# Substitutions in an antibody Fv against a Halanaerobium histidine kinase

The target is a two-component system histidine kinase from Halanaerobium, possibly a single domain of it. Its site is mostly helical, mixing exposed methionines and tyrosines with polar and charged side chains.

Target sequence: MKNQMINKLKNNIEIVEEKLKNYDPEQSNEIKQKNLNIIASALKTIYSYIEVSMGINDREVENIKIKYRNLDHQYKKLKKKLDNAPDDTKKNYLT

Starting Fv: VH: QVQLVQSGAEVRKPGASVKVSCKASGDTLNYYRVSWVRQAPGQGLEWMGGIVIIFDFINYAQAFQGRVTITANESTSTAYMELSSLRSEDTAIYYCARALRFSYGLAYWGAGTLVTVSS VL: DIQMTQSPSTLSASIGDRVTITCRASEGISNYLAWYQQKPGKAPKLLIYKASTLQSGAPSRFSGSGSGTDFTLTISSLQPDDFATYYCQQPYNNTFTFGGGTKLEIK

The two are predicted to dock like this:
């Protein structure tokens, strides 16, 4: 496995974890959507690593699969909440 | 709907090289495995090699090792296959194909690029 | 590279027949096996992946079974649209070899 692939994997895991940790539900829908798009792209990169690694070093790959599933689940919960939220214009009206 | 667009038909003399390109319409190839598969007239499918572009992770079929070069440009989301030292037996349709995420099958295929090698 | 052996190379059958095509891998590939249908002049079409999962849009009369080294594609009741060439393919450990193909012809 190339060191460049492992560095990309680690960087993208860090991006997802940092964005999820710092996710602010009180920010505008536009900012939330931008952050979720960054998370989604990083999750695609993590998945690509899993695809390349299948059939090789099963223990390490299984640990990464577990981490991916957890992070993807967190992302999907936030995305569902945002997709169902009133838009920013409607929020301003109600104040 | 994802469609793979390949470069046009090529005619080459024996000993030359040919390079075929593959690009997805509307979506990026970067995160997916892209394979190159050829089919000579009246013959079966022959996997040549593949790439996962985002990782520059390249594998070749043993039969093509040393003659095939697979590359990509991540910024344009384009995959390339170059076959060198061409022979008449290399006359074939050359396909690019993309797997789906969580799928180990090649779900999207280009229309193919005819490469004709004749003296 | 993992070698894939398909049998038979040619199969003659009638509409309504139950048809079985086999594929054998030279080493264990778990369930990493795909089946494709190809008609003349067309690119192959993915039919089944992970040995037994039917691709979206594929007819339910197609089914796949097997794991390890021995795999089977079954058409439960052959239709006119099913006369084509079928290929198995394995994407195990980053090599993606195809079987030699099975041409399914009208009897």

Numbering runs sequentially along each chain. Binder residues are marked heavy or light, and unmarked residues belong to the target. All structures and binding changes here come from computation, not experiment.

## Heavy L to G at position 100

This CDR-H3 leucine makes no consistent target contact. With glycine, the Fv is a better predicted binder and becomes the working design. Glycine only grazes Y47, while heavy Y104 gains E51 and heavy R33 and I54 lose contacts. Removing the side chain may let the loop settle differently.

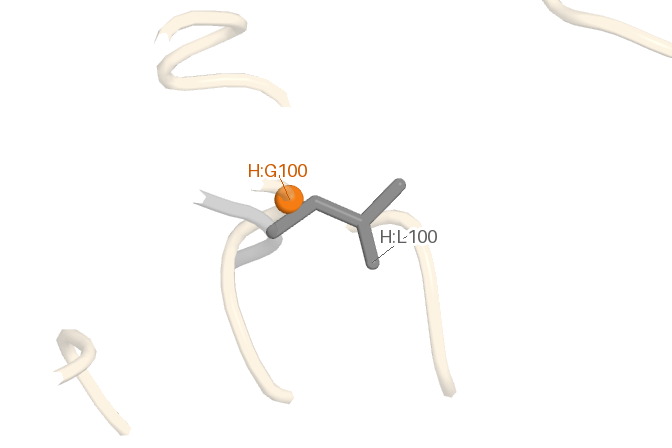
Heavy L to G at position 100, with no target residue near enough to draw; close-ups show old side chains gray, new ones orange and target residues blue. Dashes in these pictures mark polar contacts in a single prediction; a bond that most other predictions lack is treated as absent in the text.

## Heavy R to Y at position 33

The arginine brushes E51 and V52. Tyrosine leaves predicted binding about level and is not kept. It still brushes E51, suggesting that the positive charge contributes little here.

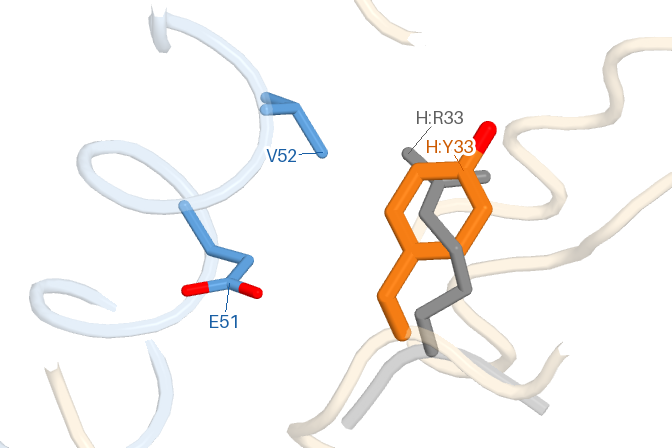
Heavy R to Y at position 33, beside E51 and V52.

## Heavy F to L at position 55, heavy Y to Q at 104, light N to K at 94

Heavy F55 lies against M5, K8, T45, S48 and Y49, heavy Y104 meets E51 and M54, and light N94 hydrogen-bonds to the V52 backbone. The variant is a poorer predicted binder. Leucine reaches only S48, Y49 and V52, glutamine keeps just M54, and lysine disengages. Any of these losses could matter.

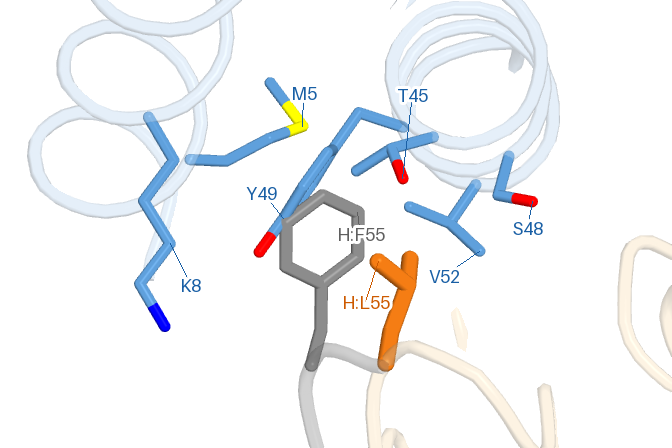
Heavy F to L at position 55, among M5, K8, T45, S48, Y49 and V52.

## Heavy Y to V at position 104

Here the tyrosine against E51 and M54 is replaced alone. Predicted binding hardly moves, and the working design stays. Valine retains M54, so a small hydrophobic group seems sufficient in this background.

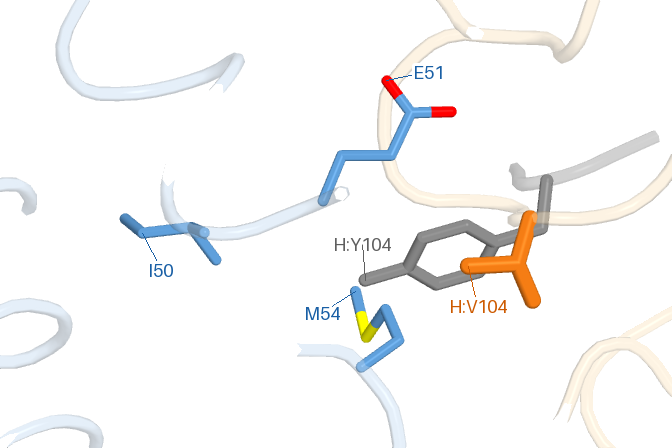
Heavy Y to V at position 104, near I50, E51 and M54.

## Light Y to I at position 32

This tyrosine also rests on M54. The variant is neither a better nor a poorer predicted binder and is set aside. Isoleucine preserves the contact, which apparently needs no aromatic ring.

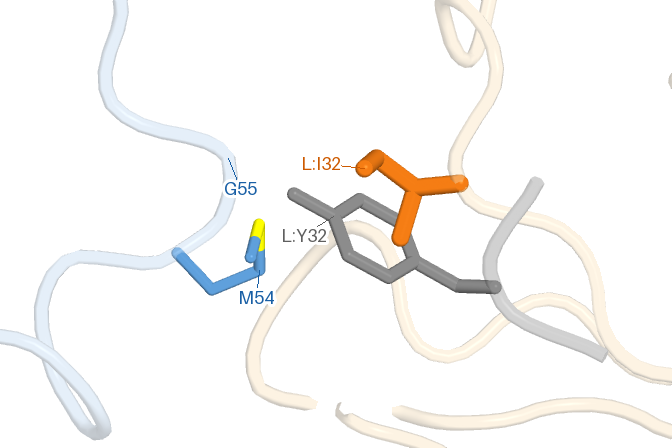
Light Y to I at position 32, beside M54 and G55.

## Heavy R to L at position 33, heavy Y to P at 104, light P to L at 91

Heavy R33 skims E51 and V52, heavy Y104 touches E51 and M54, and light P91 touches M54. The result is a far poorer predicted binder, with no reliable placement on the target. Proline could distort CDR-H3, but the substitutions cannot be separated.

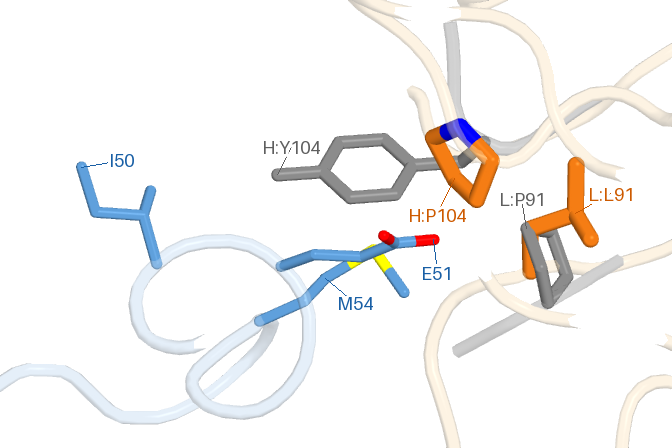
Heavy Y to P at position 104 and light P to L at 91, overlaid on the earlier pose near I50, E51 and M54.

## Heavy Y to N at position 31, R to K at 101, Y to F at 104

Heavy Y31 contacts K44 and T45, its backbone bonding to S48. Heavy R101 lies on Y47 and hydrogen-bonds to Y68, while heavy Y104 covers E51 and M54. Together the substitutions give a better predicted binder, the new working design.

Asparagine gives up T45 but adds a side-chain hydrogen bond to S48. Lysine and phenylalanine keep their predecessors' partners, and the heavy R33 backbone bonds to E51. The gain may reflect a closer overall fit and cannot be assigned to one substitution.

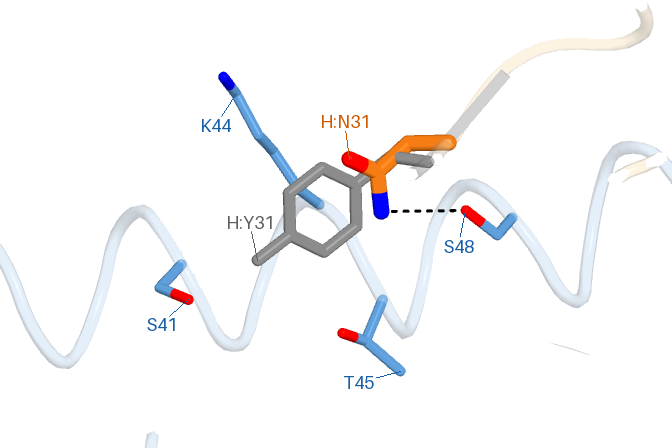
Heavy Y to N at position 31, with S41, K44, T45 and S48.

## Heavy N to Y at position 31, K to R at 101, S to E at 103

Heavy N31 engages K44 and S48, heavy K101 engages Y47 and Y68, and heavy S103 has no stable partner. This combination is a poorer predicted binder. The reversions restore their earlier contacts, glutamate finds no partner, and a salt bridge from heavy D27 to K44 disappears. Either the reversions or the added charge could be responsible.

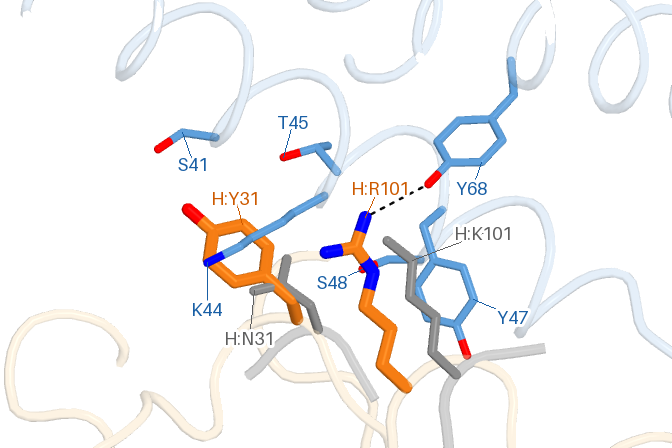
Heavy N to Y at position 31 and K to R at 101, with K44, T45, Y47, S48 and Y68.

## Heavy Y to F at position 32, R to H at 33, F to W at 57

These residues contact, respectively, Y47, E51, and M5 with V52. Replacing them yields a much poorer predicted binder. No dependable pose emerges, so contacts cannot explain the loss.

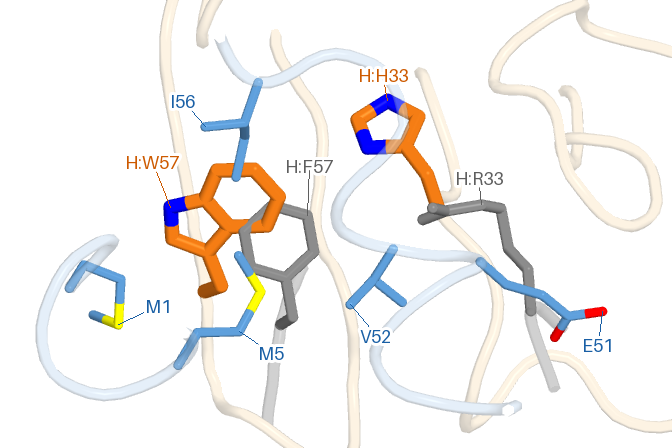
Heavy F to W at position 57 and R to H at 33, near M1, M5, E51 and V52.

## Heavy D to I at position 27, F to L at 55, F to M at 57

Heavy D27 pairs with K44, while the phenylalanines cover the patch around M5, Y49 and V52. The Fv comes out a poorer predicted binder. The salt bridge goes, neither leucine nor methionine reaches M5, and heavy N31 loses its bonds to S48. A new salt bridge from heavy K101 to D72 evidently does not compensate. Both variants with heavy L55 shed M5, hinting that the ring's reach matters.

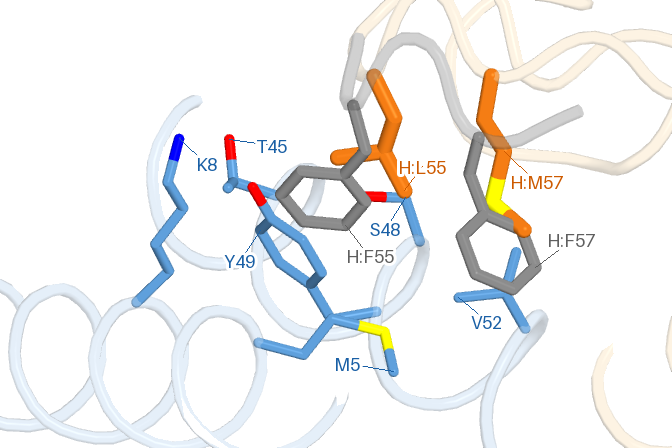
Heavy F to L at position 55 and F to M at 57, with M5, K8, T45, S48, Y49 and V52.

## Heavy N to Y at position 31, heavy I to V at 54, light P to L at 91

Heavy N31 meets K44 and S48, heavy I54 touches T45 and bonds to K8 through its backbone, and light P91 contacts M54. This variant is a better predicted binder, and all three substitutions carry forward.

Tyrosine recovers T45, while valine releases it and keeps the K8 bond. Leucine only skims M54, but light F96 now reaches that methionine and light Y32 gains G55. This repacking may explain the gain, which comes despite losing the heavy D27 salt bridge.

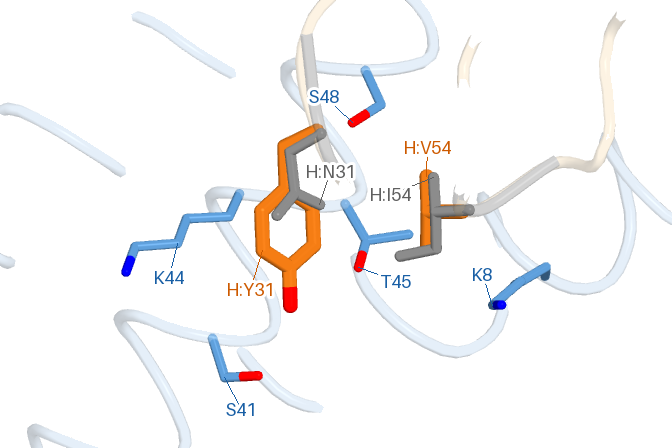
Heavy N to Y at position 31 and I to V at 54, with K8, S41, K44, T45 and S48.

## Heavy F to Y at position 57

The phenylalanine now sits against M1 and V52. Tyrosine makes a comparable predicted binder and is not adopted. It keeps V52 and trades M1 for M5, so there appears to be room for a hydroxyl.

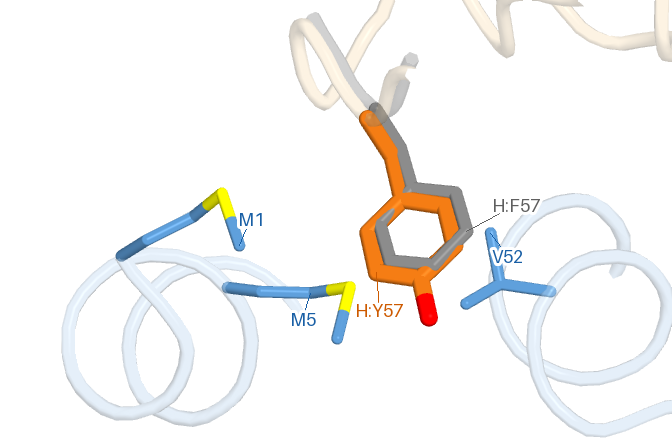
Heavy F to Y at position 57, beside M1, M5 and V52.

## Heavy V to L at position 52

This valine rests on the target's own V52. Leucine makes a far poorer predicted binder. It retains V52 and adds S48, yet the longer side chain probably crowds a spot where valine already fits against the helix.

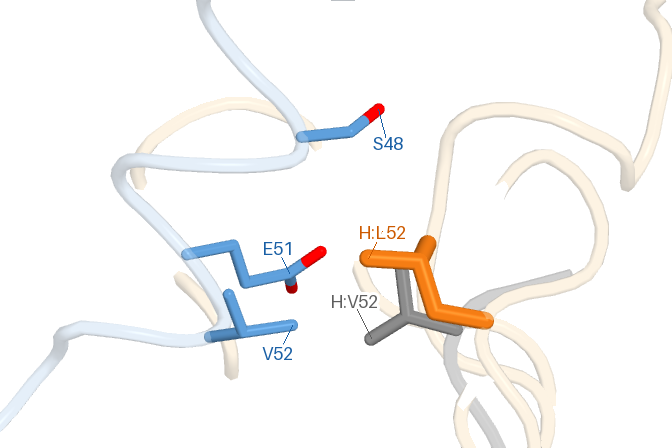
Heavy V to L at position 52, with S48, E51 and V52.

## Heavy S to E at position 103

The serine has no lasting target contact. Glutamate alone produces a much poorer predicted binder. It gains no partner, and heavy R33 and F104 both lose E51. Repulsion from E51 is a plausible cause, consistent with the earlier variant carrying this glutamate.

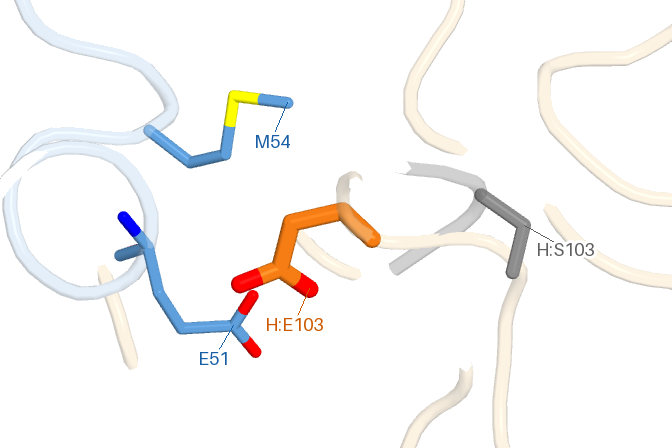
Heavy S to E at position 103, near E51 and M54.

## Heavy Y to F at position 32, heavy F to V at 104, light Y to D at 92

Heavy Y32 touches Y47, heavy F104 touches E51 and M54, and light Y92 lies over G55. The variant is a far poorer predicted binder, without a trustworthy pose. Heavy V104 was tolerated earlier, which casts suspicion on the other substitutions, though neither is tested alone.

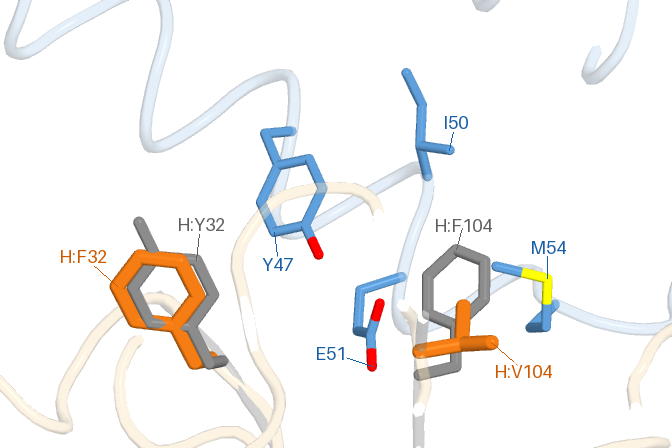
Heavy F to V at position 104 and Y to F at 32, near Y47, I50, E51 and M54.

## The final design and what the target wants

The best design carries heavy V54, G100, K101 and F104 with light L91. It is a far better predicted binder than the start, with moderate confidence in the modelled interface.

Final Fv: VH: QVQLVQSGAEVRKPGASVKVSCKASGDTLNYYRVSWVRQAPGQGLEWMGGIVIVFDFINYAQAFQGRVTITANESTSTAYMELSSLRSEDTAIYYCARAGKFSFGLAYWGAGTLVTVSS VL: DIQMTQSPSTLSASIGDRVTITCRASEGISNYLAWYQQKPGKAPKLLIYKASTLQSGAPSRFSGSGSGTDFTLTISSLQPDDFATYYCQQLYNNTFTFGGGTKLEIK

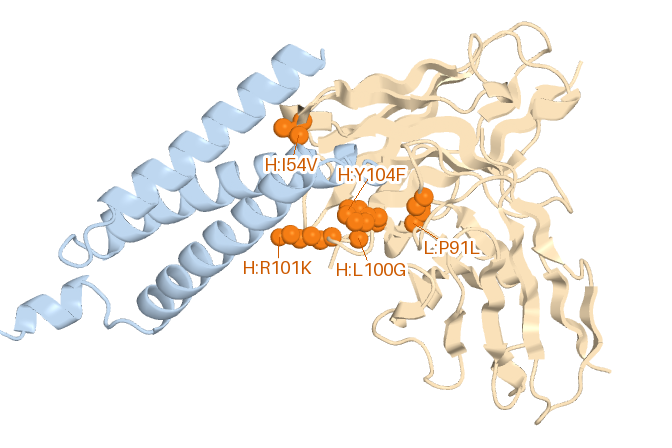
The final complex, with the target pale blue, the binder pale orange and side chains that differ from the start as orange spheres.

The predictions favor hydrophobic cover along the helix: aromatic rings at heavy 55 and 57 over the M5, Y49 and V52 patch, and a compact valine at heavy 52. Heavy Y32, K101 and F102 surround Y47, with the lysine bonding to Y68, and glycine beats leucine at heavy 100. M54 accepts aromatic or aliphatic partners at heavy 104 and light 32. The favored design also keeps backbone hydrogen bonds from heavy 31, 33, 54 and 102 to S48, E51, K8 and Y47, plus light N94's bond to the V52 backbone.

The clearest things to avoid are extra bulk at heavy 52 and an acidic side chain at heavy 103. Leucine at heavy 55, phenylalanine at heavy 32 and proline at heavy 104 are also suspect, though only seen in combinations.